Biochemist: The target is an HPt domain-containing protein from Heliobacterium: MGYSIEEAAAALTLAPEDLQDIFEAFFAEAAETLERCEPAIRNGDFAMLGELVHDLKGSASNLRMEQVRELAYQLELAAKEGNMEKIQTDFSKLSLEVVRLKEQIQRYYE

The starting binder is a nanobody, numbered sequentially along its chain: DVQLQESGGGLVQAGGSLRLSCAASGSNLLELEVGWWRQAPGKEREFVARIIGGFWTWLADSVKGRFTISIDSAENTLALQMNRLKPEDTAVYYCFAEEDEEYWGQGTQVTVSS

A model of the two together, with the target as the first chain:
């Protein structure tokens, strides 16, 4: 169903409170990455786009953020194909999921 | 289906300001990509600004520092605040939203006189 912080913490052999700083770092890096993706898309720099989303995919995988990982993977594939319409759609989906997950995680620690 | 209704266009002198609004129904703007494009006479429609998930904002280089995009979540309304307007900002401005499909408003005319 949704992302479970407790399952991720257990899988990483950490307590949920130990993950809070790691999540903050992840979302700071994700924000920087997405801010760089948008101009890469507008400029047609699909190689840069692919590198950026590949890195985000890896970071999401390390934290077991499967929906973010999958959406980053789809955008990476679209970048390799050079399919601008799919790139625009997949970038929007990835961006929406990152903010949704950030808000879910913030609510957990409130 | 998403329905979009723009307002706020008009005639303004160079250096002036204008605020465009786009009322949306059929979906929550905080869950979408929404934004503004514009089309000057004889030109292709061009990107102006977008906001994704109520959080991620991007503006075209030509309007950075002058335009601001925002969502009023209580009214489910997208806004474009346009400051220090120039004659080259003259265009029909379109609100758009993207879910699985693209949805466009009818457009609102902005005319900037010198």
């Amino acid at each position: 169903m949704g992302y479970s912080i407790e399952e991720a913490a257990a899988a990483l052999t950490l307590a949920p409170e130990d993950l809070q700083d790691i999540f903050e770092a992840f979302f700071a890096e994700a924000a920087e990455t997405l801010e760089r993706c948008e101009p890469a898309i507008r400029n047609g720099d699909f190689a840069m786009l692919g590198e950026l989303v590949h890195d985000l995919k890896g970071s999401a995988s390390n934290l077991r953020m499967e929906q973010v990982r999958e959406l980053a993977y789809q955008l990476e594939l679209a970048a390799k194909e050079g399919n601008m319409e799919k790139i625009q759609t997949d970038f929007s989906k990835l961006s929406l999921e990152v903010v949704r997950l950030k808000e879910q995680i913030q609510r957990y620690y409130e | 289906d998403v329905q979009l209704q723009e307002s706020g266009g008009g005639l303004v002198q160079a250096g002036g300001s204008l605020r465009l609004s786009c009322a949306a129904s059929g979906s929550n703007l905080l869950e979408l990509e929404v934004g503004w494009w514009r089309q000057a006479p004889g030109k292709e429609r061009e990107f102006v600004a977008r906001i994704i998930g109520g959080f991620w904002t991007w503006l075209a280089d030509s309007v950075k520092g002058r335009f601001t995009i925002s969502i009023d979540s209580a009214e489910n309304t997208l806004a474009l605040q346009m400051n220090r307007l120039k004659p080259e900002d003259t265009a029909v401005y379109y609100c758009f939203a993207e879910e699985d499909e693209e949805y466009w408003g009818q457009g609102t005319q902005v005319t900037v006189s010198s």

Structural biologist: All structures and outcomes here are computational predictions, untested by experiment.

Biochemist: The binder's Glu31, in CDR1, grazes target Leu96. Which is predicted to bind more tightly, Glu31Lys or the reference, our starting design?

Structural biologist: The reference. The charge-reversed mutant has no reliable pose, which so faint a contact doesn't explain.

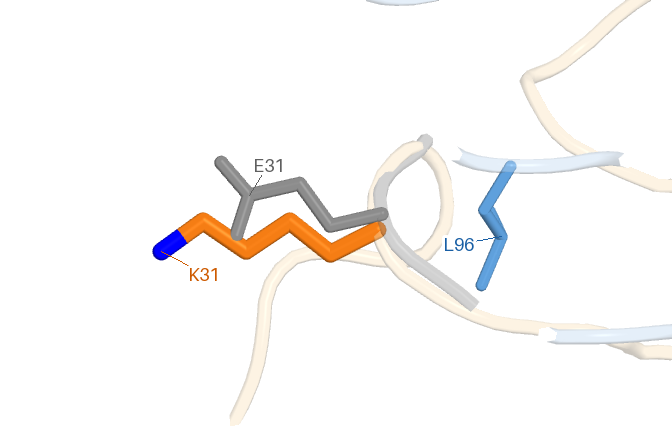
Glu31Lys overlaid on the reference pose near target Leu96, with old side chain gray, new orange and target residues blue. Each close-up shows one of several predicted models, with close polar atoms joined by dashes; the text goes by what most predictions agree on, which may be fewer bonds.

Biochemist: In CDR2, Gly53 brushes target Leu96 and Val99, while Thr57 and Leu59 make no steady contact. How does Gly53Asn/Thr57Asp/Leu59Val affect predicted affinity?

Structural biologist: It decreases, and placement becomes uncertain. Replacing glycine may restrict the loop, but no substitution can be singled out.

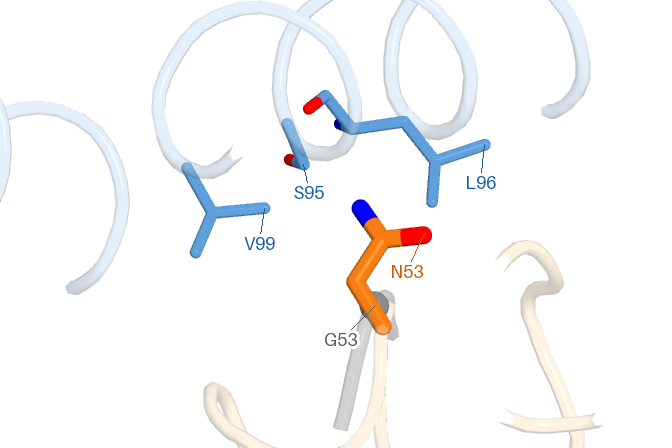
Gly53Asn overlaid on the reference pose near target Ser95, Leu96 and Val99.

Biochemist: Binder Trp58 rests against target Glu38 and Phe91, and CDR3's Glu98 hydrogen-bonds to target Thr89. Which way does Thr57Asp/Trp58Tyr/Glu98Gln push modelled binding?

Structural biologist: Downward, with no dependable pose. Thr57Asp appears in both of these mutants, but never alone, so its role is unclear.

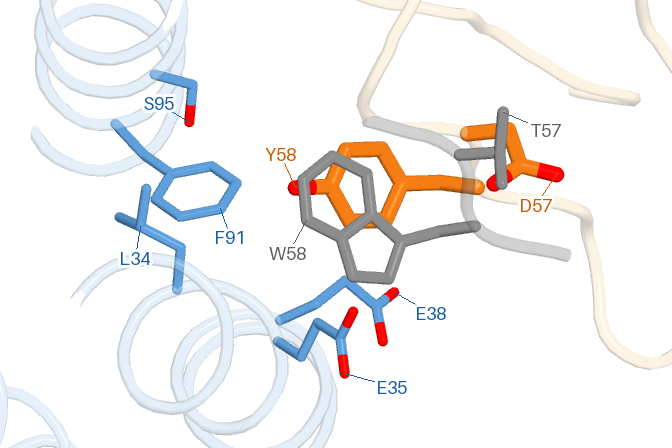
Trp58Tyr and Thr57Asp near target Glu35, Glu38 and Phe91.

Biochemist: CDR2's Trp56 packs against target Ala31, Leu34, Ser95 and Val98, and hydrogen-bonds to that serine's backbone. Is Trp56Ser a predicted gain-of-binding mutant?

Structural biologist: No, it loses binding and cannot be placed confidently. A small polar serine probably leaves this largely hydrophobic patch uncovered.

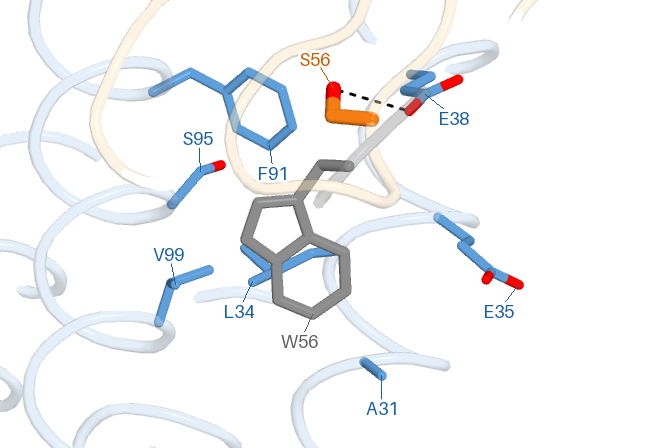
Trp56Ser near target Ala31, Leu34 and Ser95.

Biochemist: CDR1's Glu33 hydrogen-bonds to target Ser92. Would Glu33Gln/Trp58Arg, which also replaces the ring against target Glu38 and Phe91, be expected to bind differently?

Structural biologist: Yes, more weakly, with no settled pose. Losing the carboxylate or putting a charge beside target Phe91 could be responsible.

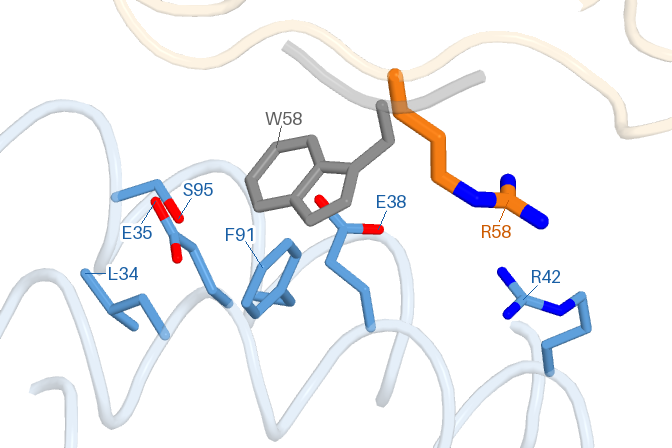
Trp58Arg near target Glu38, Arg42 and Phe91.

Biochemist: CDR2's Phe55 touches target Val99. In CDR3, Glu98 bonds to target Thr89 and Glu102 has no steady partner. Is Phe55Trp/Glu98Phe/Glu102Phe or the reference predicted to bind more tightly?

Structural biologist: The mutant, by far, and it becomes the reference. Trp55 reaches target Val99 and Lys102, Phe98 lies against target Thr89, Ser92 and Lys93, and Phe102 meets target Gln88. Binder Ile52 and Trp56 pick up target Val99, although Trp56 leaves target Ser95 and Trp58 leaves target Phe91. The rings plausibly bury more surface, since even polar side chains offer carbon to pack against, but the credit is shared.

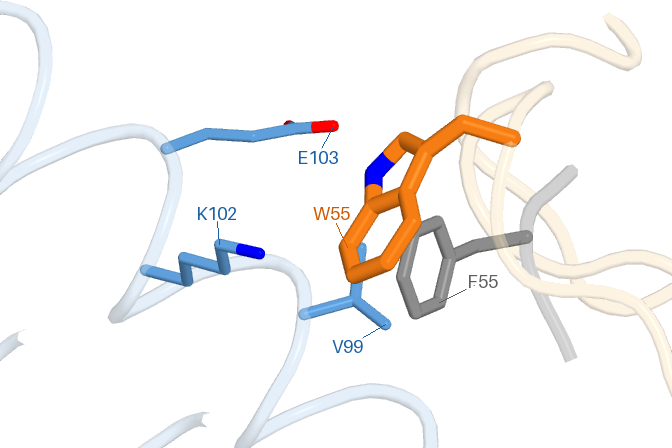
Phe55Trp near target Val99, Lys102 and Glu103.

Biochemist: CDR2's Ile52 sits on target Ser95, Leu96 and Val99, with Trp55 on target Val99 and Lys102. What does Ile52Val/Trp55Gly do to computed affinity?

Structural biologist: It lowers it. Val52 keeps the same partners, but Gly55 holds none. Binder Trp56 gains target Lys102 and Trp58 gains target Leu34, apparently without making up for the missing ring.

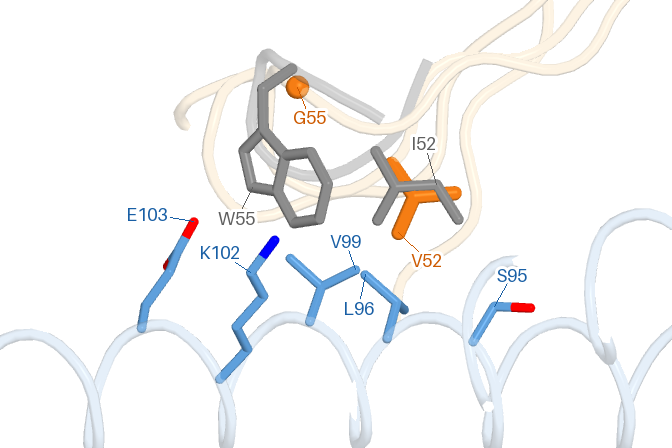
Ile52Val and Trp55Gly near target Leu96, Val99 and Lys102.

Biochemist: CDR1's Leu32 only skims target Leu96. In which direction does Leu32Ile/Trp55Ala, again replacing that ring, move predicted binding?

Structural biologist: Downward. Ile32 lightly touches target Leu96 and Arg100, and Ala55 has no lasting contact. Together with the glycine mutant, this suggests position 55 needs bulk to reach the target.

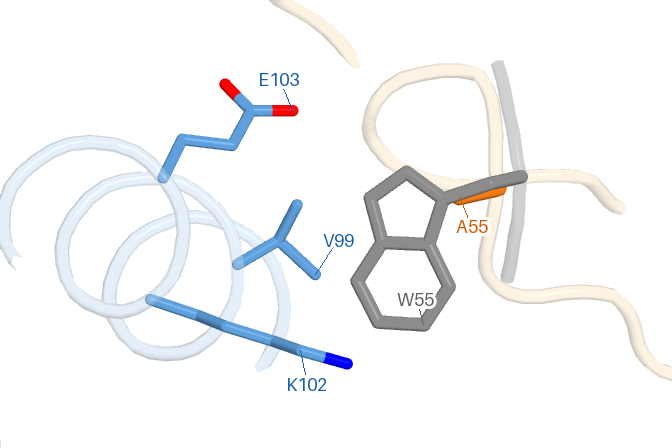
Trp55Ala near target Val99, Lys102 and Glu103.

Biochemist: Leu32Phe/Glu33Arg changes that leucine and its neighbor, which bonds to target Ser92. Does it count as a predicted gain?

Structural biologist: No, it loses a great deal of binding and has no credible pose. Arginine cannot accept a hydrogen bond as glutamate does, though the bulkier Phe32 may also disturb CDR1.

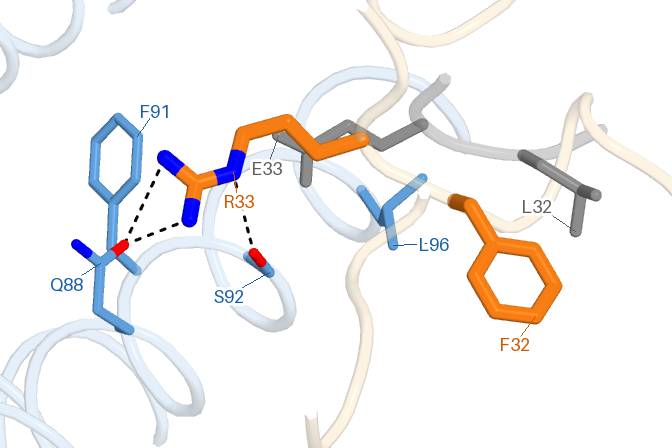
Leu32Phe and Glu33Arg near target Ser92 and Leu96.

Biochemist: CDR2's Arg50 forms a salt bridge with target Glu38 and packs against target Phe91. Would Glu33Asn/Arg50Trp/Phe102Trp, also altering the partners of target Ser92 and Gln88, bind differently in the prediction?

Structural biologist: Yes, far more weakly, and its position is unresolved. Tryptophan cannot form that salt bridge, which may matter, but the other substitutions cloud the picture.

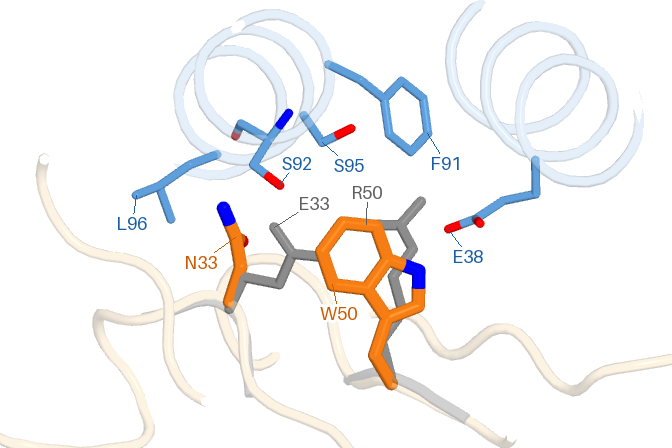
Arg50Trp and Glu33Asn overlaid on the reference pose near target Glu38, Phe91 and Ser92.

Biochemist: Binder Trp56 now covers target Ala31, Leu34 and Val99 and hydrogen-bonds to target Glu35, while Leu32 remains peripheral. Is Leu32Ser/Trp56Asn or the reference the tighter predicted binder?

Structural biologist: The reference, by a wide margin. The mutant finds no convincing pose. As with serine, a polar residue at 56 probably suits the patch poorly, although Leu32Ser could contribute.

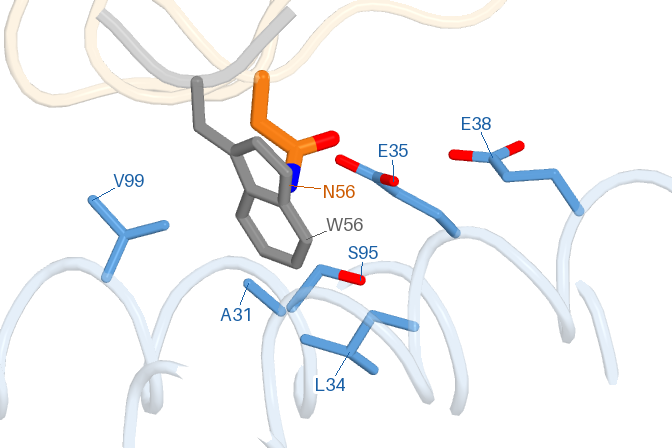
Trp56Asn near target Ala31, Leu34, Glu35 and Val99.

Biochemist: Binder Thr57 has no steady contact, and Phe102 leans on target Gln88. What is the expected effect of Thr57Ile/Phe102Leu on affinity?

Structural biologist: A large decrease, without a trustworthy pose. Either the ring or the threonine's influence on CDR2 might matter; the contacts alone don't explain so large a drop.

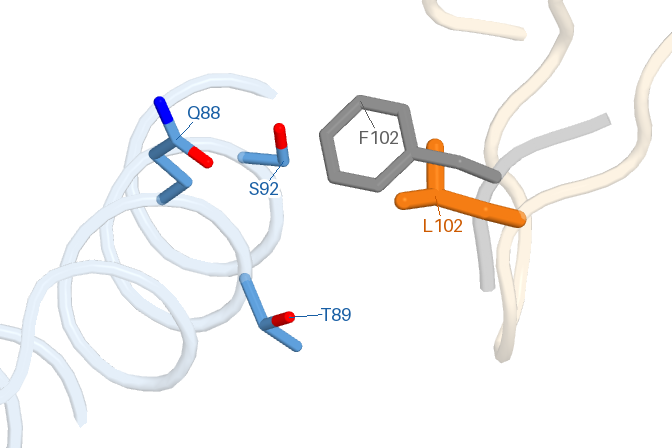
Phe102Leu near target Gln88, Thr89 and Ser92.

Biochemist: Binder Glu33 still bonds to target Ser92, and Trp58 now lies against target Glu35 and Glu38. Where does Glu33Asp/Trp58Ile take modelled binding?

Structural biologist: Upward, so both substitutions join the reference. Asp33 keeps the bond and adds target Leu96, while Ile58 retains both glutamates. Binder Trp37 reaches target Gln88, Arg50 bonds to target Ser92, and Phe98 gains target Leu96. The smaller side chains may let the surfaces settle closer, though neither is tested alone.

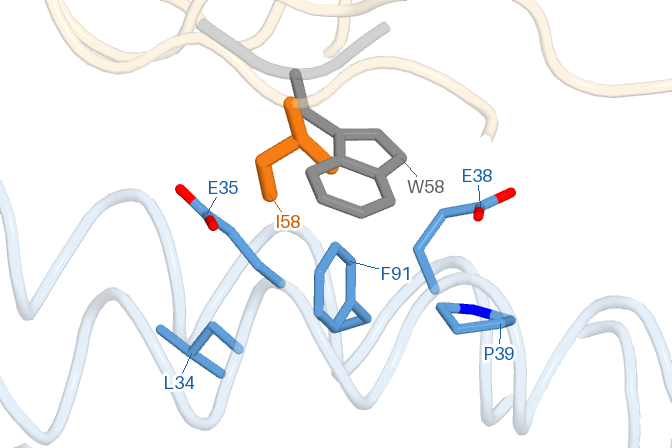
Trp58Ile near target Glu35, Glu38 and Phe91.

Biochemist: Binder Asp33 holds target Ser92 and Leu96, and Ile52 touches target Ser95, Leu96 and Val99. Should Asp33Ala/Ile52Phe be considered a predicted gain?

Structural biologist: No, a large loss. Ala33 keeps target Leu96 but cannot make the hydrogen bond, and Phe52 loses target Val99. Both the missing bond and a poorly fitting ring are plausible causes.

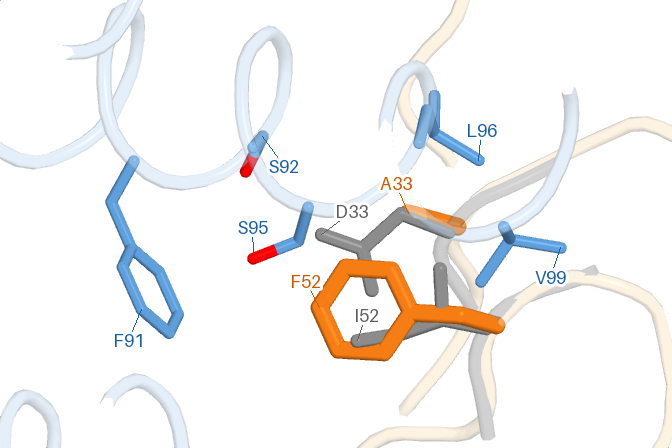
Asp33Ala and Ile52Phe near target Ser92, Leu96 and Val99.

Biochemist: Binder Asp33 and Arg50 both bond to target Ser92, and Arg50 also contacts target Phe91. Would Asp33Glu/Arg50Tyr change the predicted binding?

Structural biologist: Yes, it is much weaker, with no clear pose. Glutamate at 33 is tolerated in earlier references, so suspicion falls on losing the arginine, without proof.

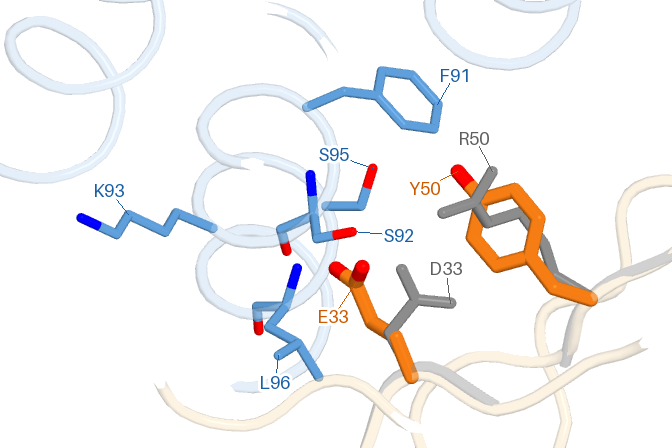
Asp33Glu and Arg50Tyr overlaid on the reference pose near target Phe91 and Ser92.

Biochemist: Binder Trp56 packs against target Ala31, Leu34 and Val99. Between Trp56Leu and the reference, which is predicted to bind more tightly?

Structural biologist: Trp56Leu, which becomes the reference. Leu56 keeps target Ala31 and Leu34, and binder Ile58 gains target Phe91, although Trp55 loses a hydrogen bond to target Glu103. Set beside serine and asparagine, leucine suggests this spot needs hydrophobicity more than a large ring.

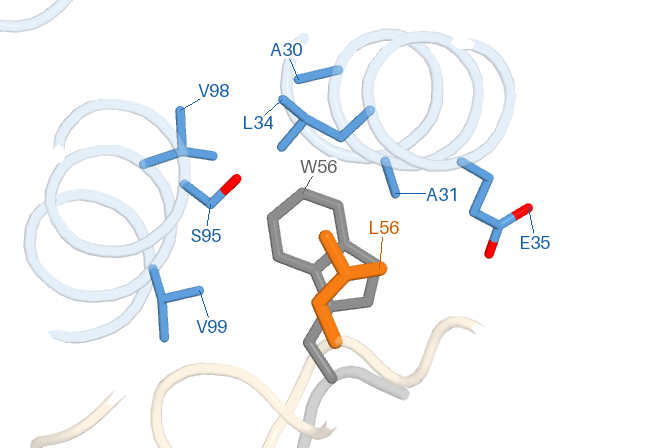
Trp56Leu near target Ala31, Leu34 and Val99.

Biochemist: Which design is best overall?

Structural biologist: That one, carrying Glu33Asp/Phe55Trp/Trp56Leu/Trp58Ile/Glu98Phe/Glu102Phe. It has a confidently modelled interface and is predicted to bind far better than the start. Its sequence is: DVQLQESGGGLVQAGGSLRLSCAASGSNLLELDVGWWRQAPGKEREFVARIIGGWLTILADSVKGRFTISIDSAENTLALQMNRLKPEDTAVYYCFAFEDEFYWGQGTQVTVSS

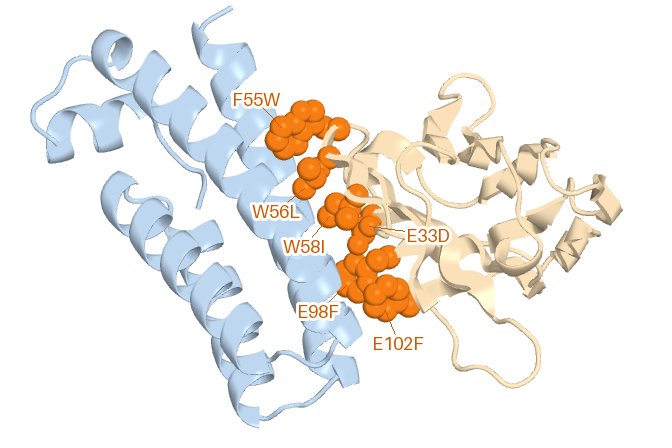
The final complex, with target pale blue, binder pale orange and side chains differing from the start as orange spheres.

Biochemist: What does this target want from a binder?

Structural biologist: The predictions favor broad nonpolar packing across its helices, with a few polar anchors. Aliphatic binder residues suit the middle: Ile52 on target Ser95, Leu96 and Val99, Leu56 on target Ala31 and Leu34, and Ile58 on target Glu35, Glu38 and Phe91. Aromatics extend the coverage: Trp55 on target Val99 and Lys102, Phe98 on target Thr89, Ser92, Lys93 and Leu96, and Phe102 on target Gln88. Binder Asp33 and Arg50 hydrogen-bond to target Ser92, while in the framework Phe47 packs against target Glu38 and Asp61 forms a salt bridge with target Arg42.

The predictions disfavor small polar residues at binder position 56, tiny ones at 55, losing the acid at 33, and aromatics at 50 or 52. Only the preference at 56 rests on single substitutions, so the others are less certain.